A binder for this NUDIX domain protein from Rhodobacterales faces a surface where acidic, basic and greasy side chains lie close together. Covering the greasy ones pays, but covering a charge strips away its water, a cost that usually has to be repaid with a well-placed polar partner.

The target sequence: MSPMPRVAPSGGRKSFVMPVHTQLAALCHRKGKKGREVLLVTSSNGRWILPKGWPIDGLNSCDAAMVEAWEEAGVKKGKVSRKALGSFLSTKLSSEGDEEPCLTKVYAIKVQKTLEDYPESDRRDRIWVSPTKAAKMVTEDGLRALLLDL

The starting binder, a nanobody: QVQLVESGGGSVQAGGSLRLSCAASGNTGRIVIMGWFRQGPGKEREGVASINLFADYEYYTDSVKGRFTISQDNAKNTIYLQMNSLKPEDTAMYFCAGFAPGRKEGNPRRYSIYWGRGTQVTVSS

Co-folded model of the target and the binder:
């Protein structure tokens, strides 16, 4: 399997390189009765995604992924990997409405405890599903590939 | 508003033990890492140990590994530092710190640090 290629510079508007943004995501997993399950949450647009967000200044990436898992999905305790499981490319709308490339680094978290009351529980749904079902629910091809390779 | 209150400092002979406590109060729900820093006579404040409250990751500076243990009691919003085999060079003012991510704005996201007032540890020969 080939590694993800680097984002090639291209300018559909002008001939200059758009910056690549980095986000950090949490692939929260647990052992269920029918095998491994992963945790998805809803975005503001109702799409199923991993918990994710921007880097946190002064915090290493795996700790930042744990923060997003807590705030967005209620993961209170878990074992987070120090190295990213993988990454995938997507786009993010800038404040000016432009689509900008975004590299999302994914950190695996073996979940030990979740809570029902957490910072974003009133605005996000969450669901535990098999990796195969999760792959059918998400939209990014690179994320789908990561989920199927579990 | 977050307040961190240390306790458990004091004087002990070399080879002895002390247990520090740090109780967090106020709006503590956003704190994700807590830890201990120390400042010895004529030295800069340095990190000693920290714990990720969610992942139970413990980090130690090399000079205390094997001798100091950080732990937490989530029900009391409190962390502890068990200090064994104390040496005179461990003499310092020990400060509790709490680390909280800021608002979900910006790239990168900001990070706040809350400090306690410190507790003195003195290790005599």
């Amino acid at each position: 399997m080939s590694p993800m290629p680097r984002v090639a510079p291209s300018g559909g508007r002008k001939s200059f390189v758009m910056p690549v943004h980095t986000q950090l995501a949490a692939l929260c997993h647990r052992k269920g009765k029918k095998g491994r399950e992963v945790l998805l949450v809803t975005s503001s647009n109702g799409r199923w995604i991993l918990p994710k967000g921007w880097p946190i200044d002064g915090l290493n990436s795996c700790d930042a992924a744990m923060v997003e898992a807590w705030e967005e999905a209620g993961v209170k305790k878990g074992k987070v990997s120090r190295k990213a499981l993988g990454s995938f490319l997507s786009t993010k709308l800038s404040s000016e409405g432009d689509e900008e490339p975004c590299l999302t680094k994914v950190y695996a978290i073996k979940v030990q405890k979740t809570l029902e009351d957490y910072p974003e529980s009133d605005r996000r749904d969450r669901i535990w599903v098999s990796p195969t079902k999760a792959a059918k629910m998400v939209t990014e091809d690179g994320l789908r590939a990561l989920l199927l390779d579990l | 508003q977050v307040q961190l209150v240390e306790s458990g400092g004091g004087s002990v002979q070399a080879g002895g033990s002390l247990r520090l406590s740090c109780a967090a109060s106020g709006n503590t729900g956003r704190i994700v890492i807590m830890g201990w820093f120390r400042q010895g006579p004529g030295k800069e404040r340095e990190g000693v140990a920290s714990i990720n409250l969610f992942a139970d990751y413990e980090y130690y500076t090399d000079s205390v590994k094997g001798r100091f243990t950080i732990s937490q009691d989530n029900a009391k919003n409190t962390i502890y530092l068990q200090m064994n085999s104390l040496k005179p060079e461990d003499t310092a003012m020990y400060f509790c710190a709490g680390f909280a991510p800021g608002r979900k704005e910006g790239n990168p996201r900001r990070y706040s640090i809350y400090w306690g007032r410190g507790t003195q540890v003195t290790v005599s020969s």

Numbering runs sequentially along each chain, not by an antibody scheme. All structures here are computed, and each mutation's effect is inferred from how favorable the modelled interface looks, with nothing measured. Each round mutates the reference, the best design so far. At first that is the starting nanobody, which has no reliable placement on the target.

## Round 1: Leu53 and Gly106

The binder takes two mutations, leucine 53 to tyrosine in the CDR2 loop and glycine 106 to arginine in CDR3. Neither original residue has known contacts. The predicted effect is negative. The variant also lacks a dependable pose, so the two changes cannot be explained or separated.

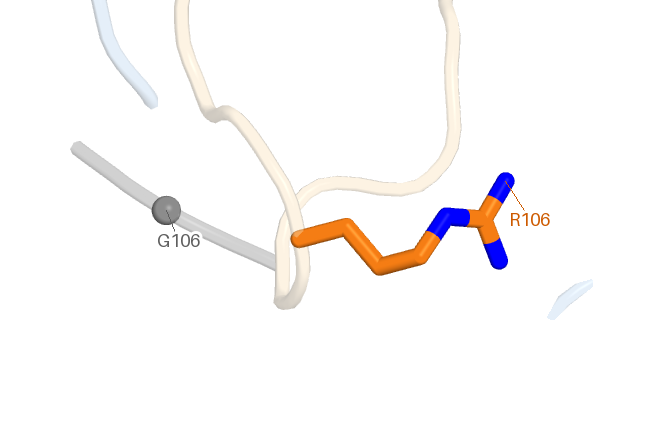
Glycine 106 to arginine, with the old binder laid onto the new pose, old side chains gray, new ones orange and blue reserved for target residues, none close enough to draw here. Each close-up shows one of several predicted models, with close polar atoms joined by dashes; the text follows the consensus of the predictions, so the two can differ.

## Round 2: Pro108

Proline 108 to lysine swaps a rigid CDR3 residue, with no assignable partner, for a flexible positive one. This is predicted to diminish binding. Proline may help shape the loop, but the placement remains too uncertain to tell.

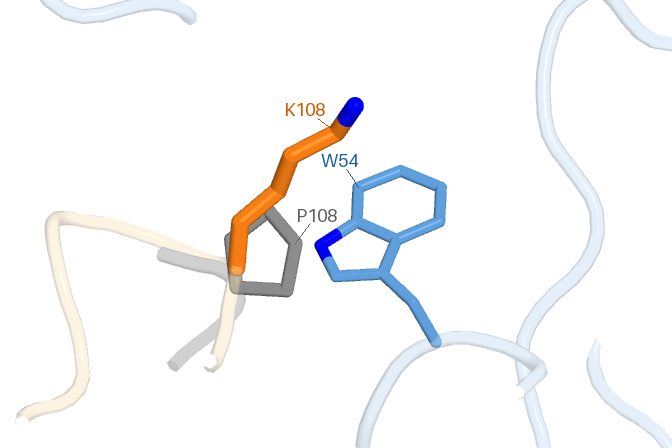
Proline 108 to lysine near the target's Trp54, with the old binder laid onto the new pose.

## Round 3: Phe54 and Tyr59

Two CDR2 aromatics without established contacts change together, phenylalanine 54 to tyrosine and tyrosine 59 to asparagine. The pair is expected to reduce affinity. No trustworthy interface emerges to implicate either one.

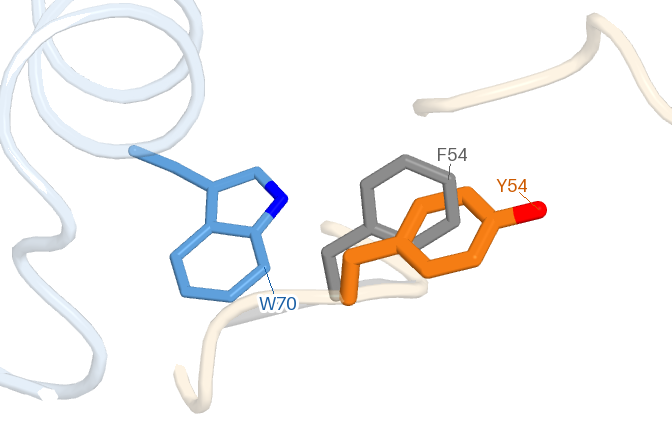
Phenylalanine 54 to tyrosine near the target's Trp70, with the old binder laid onto the new pose.

## Round 4: Lys104

Lysine 104 to leucine removes a positive charge from CDR3, where no partners are yet defined. The mutation is predicted to destabilize the complex. With the pose unresolved, contacts offer no reason.

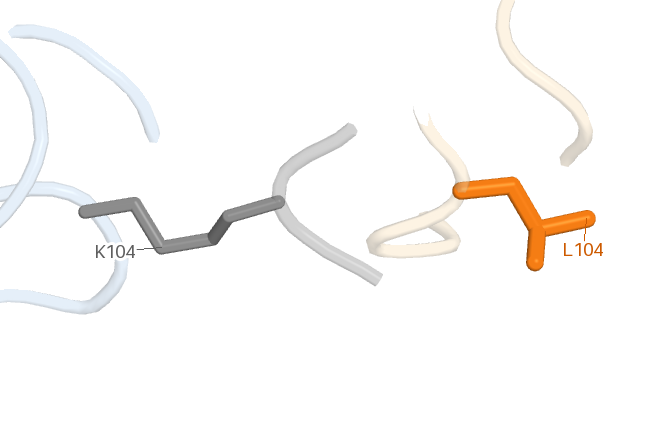
Lysine 104 to leucine, with the old binder laid onto the new pose and no target residue close enough to draw.

## Round 5: Phe54

Phenylalanine 54 to tryptophan enlarges this CDR2 ring, whose surroundings are unknown. Again the predicted effect is negative. Extra aromatic surface does not settle the nanobody into place.

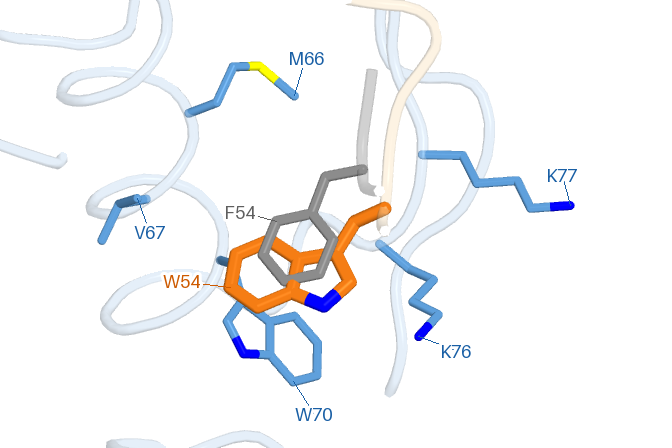
Phenylalanine 54 to tryptophan with the target's Met66, Val67, Trp70, Lys76 and Lys77.

## Round 6: Pro108

Proline 108 to arginine tries another cation at this unplaced CDR3 position. Affinity is expected to fall, and the pose stays uncertain. Lysine and arginine both give up proline's backbone restraint, a possible shared cause.

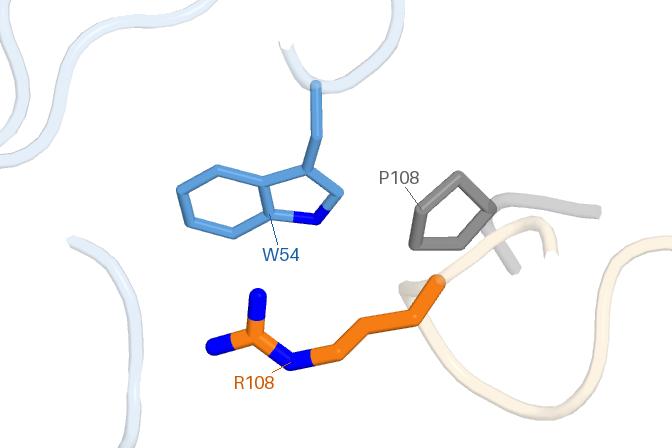
Proline 108 to arginine near the target's Trp54, with the old binder laid onto the new pose.

## Round 7: Tyr57

Tyrosine 57 to asparagine replaces a large CDR2 ring, with no known contacts, by a short amide. This is predicted to boost binding greatly, and the variant becomes the reference.

The nanobody now has a credible pose, in which Asn57 only grazes the target's Cys62, Asp63, Val80 and Arg82. Such light contact suggests that the gain comes from removing an obstacle: tyrosine may have been too bulky to let CDR2 settle here.

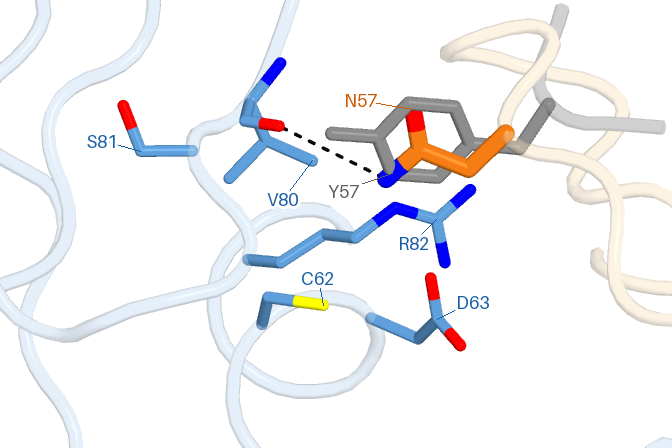
Tyrosine 57 to asparagine with the target's Cys62, Asp63, Val80, Ser81 and Arg82.

## Round 8: Ile33 and Asn52

The mutations are isoleucine 33 to arginine in CDR1 and asparagine 52 to serine in CDR2. Ile33 rests against the target's Pro5, Leu59 and Asp63, while Asn52 both packs against and hydrogen-bonds to Asp63. Together they are predicted to destabilize the complex severely.

Arg33 forms a salt bridge with Asp63, but isoleucine's packing is gone and Ser52 hardly reaches that aspartate. The binder's Tyr59 also loses its hydrogen bond to Asp63, and its Glu58 loses a backbone hydrogen bond to the target's Arg82. One new ion pair apparently cannot repay these losses, though neither mutation can be singled out.

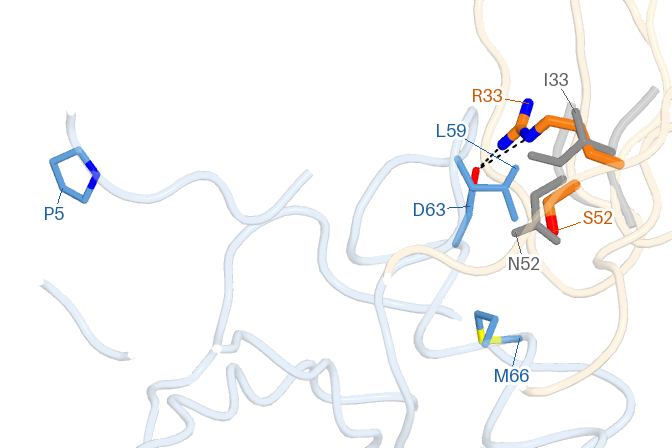
Isoleucine 33 to arginine and asparagine 52 to serine with the target's Pro5, Leu59, Asp63 and Met66.

## Round 9: Ser50

Serine 50 to aspartate adds a negative charge to CDR2, where the serine just brushes the target's Pro3. The mutation is expected to reduce affinity.

Asp50 finds no lasting partner. The binder's Asn52 and Tyr59 both stop packing against the target's Asp63, and Tyr59 loses its hydrogen bond there. An unpaired carboxylate plausibly disturbs the residues gathered around this acidic spot.

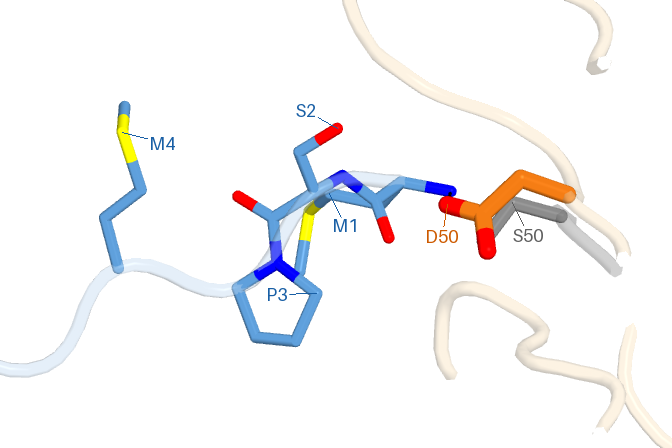
Serine 50 to aspartate with the target's Met1, Ser2, Pro3 and Met4.

## Round 10: Ala55 and Arg110

This round combines alanine 55 to serine in CDR2 with arginine 110 to glutamine in CDR3. Ala55 sits against the target's Met66, and Arg110 skims its Ile56 and Asp57. The predicted effect is positive, so both mutations are carried forward in the new reference.

Ser55 and Gln110 keep the same contacts, while the binder's Asn52 loses its packing on Asp63. The contacts therefore do not explain the gain, and neither mutation can claim it alone.

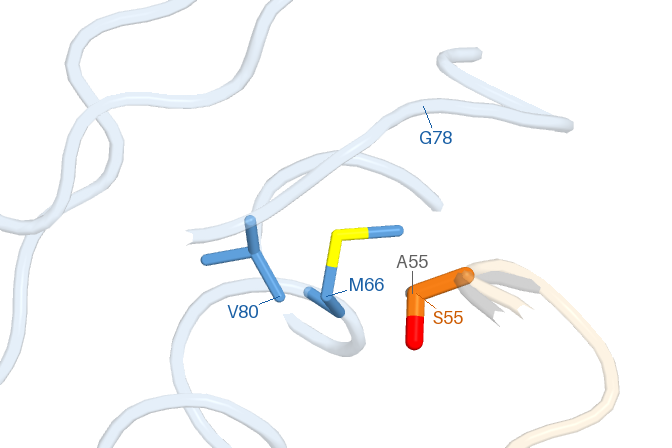
Alanine 55 to serine with the target's Met66, Gly78 and Val80.

## Round 11: Gly106

Glycine 106 to serine adds a side chain where CDR3 lightly touches the target's Trp54. It is predicted to diminish binding.

Ser106 makes the same faint contact, and the rest looks improved. The binder's Ser55 gains a backbone hydrogen bond to Lys79, its Asn107 hydrogen-bonds to His21, and its Lys104 packs on Glu120 and moves away from the like-charged Arg124. None of this accounts for the loss. Perhaps the loop needs a backbone shape that glycine adopts most easily.

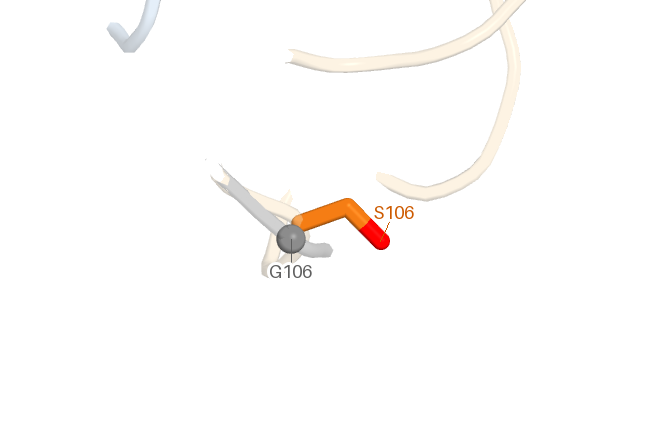
Glycine 106 to serine, with no target residue close enough to draw.

## Round 12: Glu58 and Gly106

Glutamate 58 to threonine in CDR2 accompanies glycine 106 to serine. Glu58 hydrogen-bonds through its backbone to the target's Arg82, and Gly106 skims Trp54. The combination is predicted to destabilize the complex.

Both contacts survive. The binder's Lys104 shifts as in the previous round, and its Tyr111 comes off the target's Leu59. Since Ser106 is unfavorable alone, threonine's own effect is unclear.

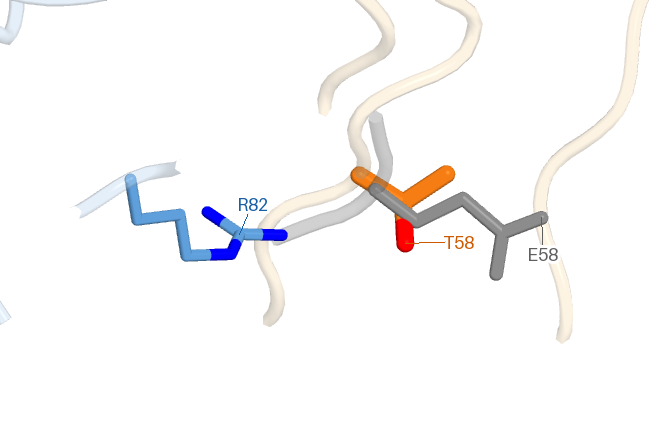
Glutamate 58 to threonine with the target's Arg82.

## Round 13: Asn52

Asparagine 52 to alanine removes the CDR2 amide that hydrogen-bonds to the target's Asp63. Predicted binding is essentially unchanged, and the reference keeps asparagine.

Ala52 scarcely touches Asp63, and the binder's Tyr111 loses its packing on Leu59. The hydrogen bond seems dispensable, perhaps because it only repays the cost of displacing water. That casts suspicion on Arg33 in round 8, although serine was never tried alone at position 52.

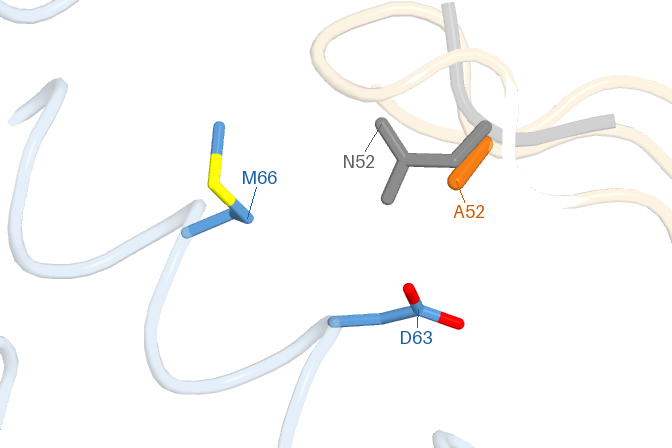
Asparagine 52 to alanine with the target's Asp63 and Met66.

## Round 14: Ser55

Serine 55 to tyrosine puts a large ring where the serine nestles against the target's Met66. Affinity is expected to drop sharply.

Tyr55 packs on Met66 and Val80 and hydrogen-bonds to Asp63, and the binder's Arg30 gains a salt bridge with Glu71. However, the binder's Phe54 loses its backbone pairing with Gly78, and its Ile33 lifts off Leu59 and Asp63. The ring likely acts as a wedge in a space that accommodates alanine or serine.

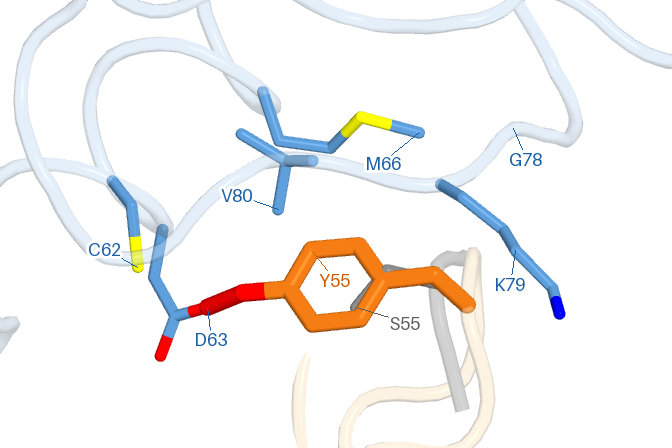
Serine 55 to tyrosine with the target's Cys62, Asp63, Met66, Gly78, Lys79 and Val80.

## Round 15: Arg109

Arginine 109 to leucine alters a CDR3 residue that pairs backbone to backbone with the target's Pro55 and Asp57, lies against Ile56, and forms salt bridges with Glu68 and Glu71. The predicted effect is strongly negative.

The nanobody no longer has a reliable pose. Leucine could in principle supply the backbone bonds and some packing, so the missing long, charged side chain is the likely cause.

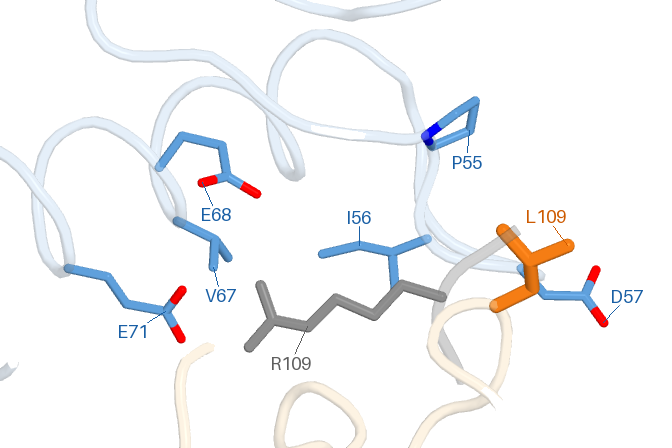
Arginine 109 to leucine, laid onto the earlier design's pose, with the target's Pro55, Ile56, Asp57, Val67, Glu68 and Glu71.

## Round 16: Arg109

Arginine 109 to tyrosine offers the same partners, including the target's Glu68 and Glu71, a ring with a hydroxyl. This is predicted to diminish binding drastically.

Once more the placement becomes uncertain. A neutral hydrogen-bond donor apparently cannot stand in for a cation spanning two carboxylates.

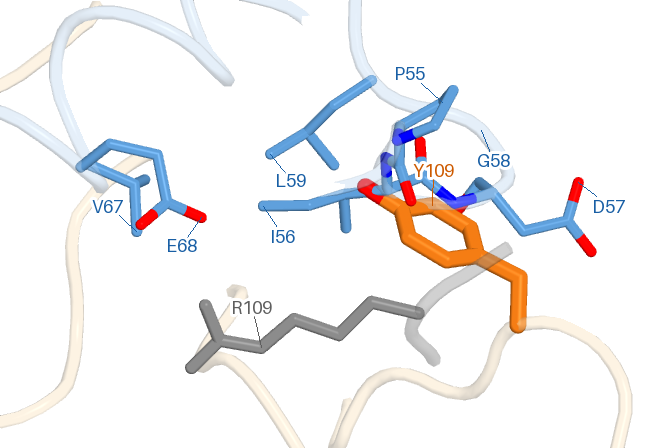
Arginine 109 to tyrosine, laid onto the earlier design's pose, with the target's Pro55, Ile56, Asp57, Val67 and Glu68.

## Round 17: Lys104

Lysine 104 to leucine returns, now in a defined pose. The lysine forms salt bridges with the target's Glu68, Glu72 and Glu120 and packs against Glu72, though it also sits near the positive Arg124. The mutation is expected to reduce affinity substantially.

Leu104 holds no stable contact, and the binder's Tyr111 slips off Leu59. Attraction to the glutamates seems to far outweigh repulsion from the arginine.

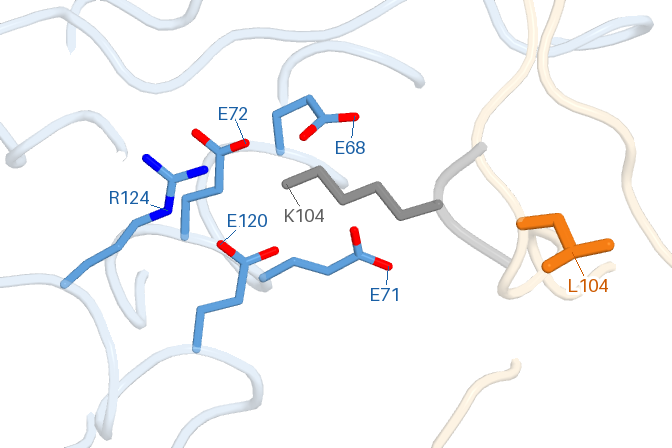
Lysine 104 to leucine with the target's Glu68, Glu71, Glu72, Glu120 and Arg124.

## Round 18: Tyr111

Tyrosine 111 to leucine trims a CDR3 residue lying across the target's Ile56, Asp57, Gly58 and Leu59. This is predicted to stabilize the complex, and the variant becomes the reference.

Leu111 keeps all those contacts except Asp57. Elsewhere, the binder's Ser55 gains a backbone hydrogen bond to Lys79, while its Ile33 leaves Leu59. A compact aliphatic side chain may fit the loop's greasy residues better while leaving the aspartate free for water.

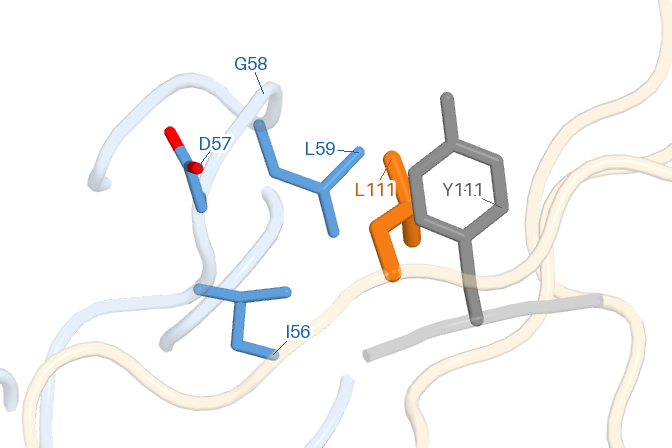
Tyrosine 111 to leucine with the target's Ile56, Asp57, Gly58 and Leu59.

## What the target wants

The best design carries serine 55, asparagine 57, glutamine 110 and leucine 111. It has a confidently modelled interface and is predicted to bind far better than the start.

Its sequence: QVQLVESGGGSVQAGGSLRLSCAASGNTGRIVIMGWFRQGPGKEREGVASINLFSDNEYYTDSVKGRFTISQDNAKNTIYLQMNSLKPEDTAMYFCAGFAPGRKEGNPRQLSIYWGRGTQVTVSS

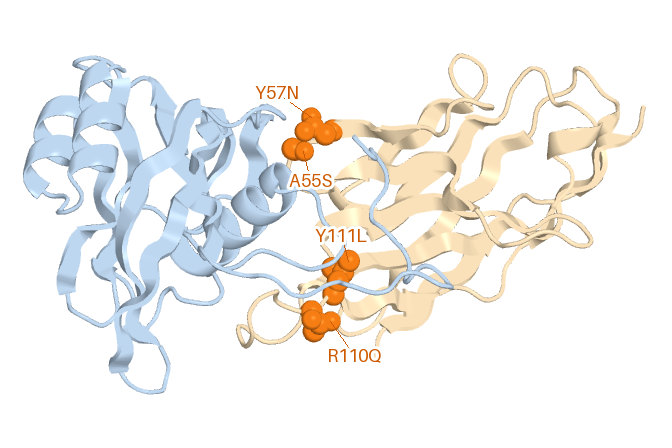
The final complex, target pale blue and binder pale orange, with side chains that differ from the start as orange spheres.

The predictions most clearly favor two positive charges in CDR3: Arg109 for the target's Glu68 and Glu71, and Lys104 for its Glu68, Glu72 and Glu120. Around them, they favor glycine at 106, proline at 108 and leucine at 111, the latter two lying along the target's loop from Pro55 to Leu59. The binder's Val32, Pro101 and Asn107 add packing but were never varied.

In CDR2, the predictions favor small side chains at 55 and 57, probably so that the backbone can hydrogen-bond to the target's Lys77, Gly78, Lys79 and Arg82. The binder's Phe54 packs on Trp70 and Lys76, and Ile33 in CDR1 on Asp63, while position 52 tolerates alanine.

The changes to avoid, by these predictions, are neutralizing 104 or 109, placing tyrosine at 55 or 57, adding an acid at 50, and gaining a new contact at the cost of the packing and backbone bonds already in place.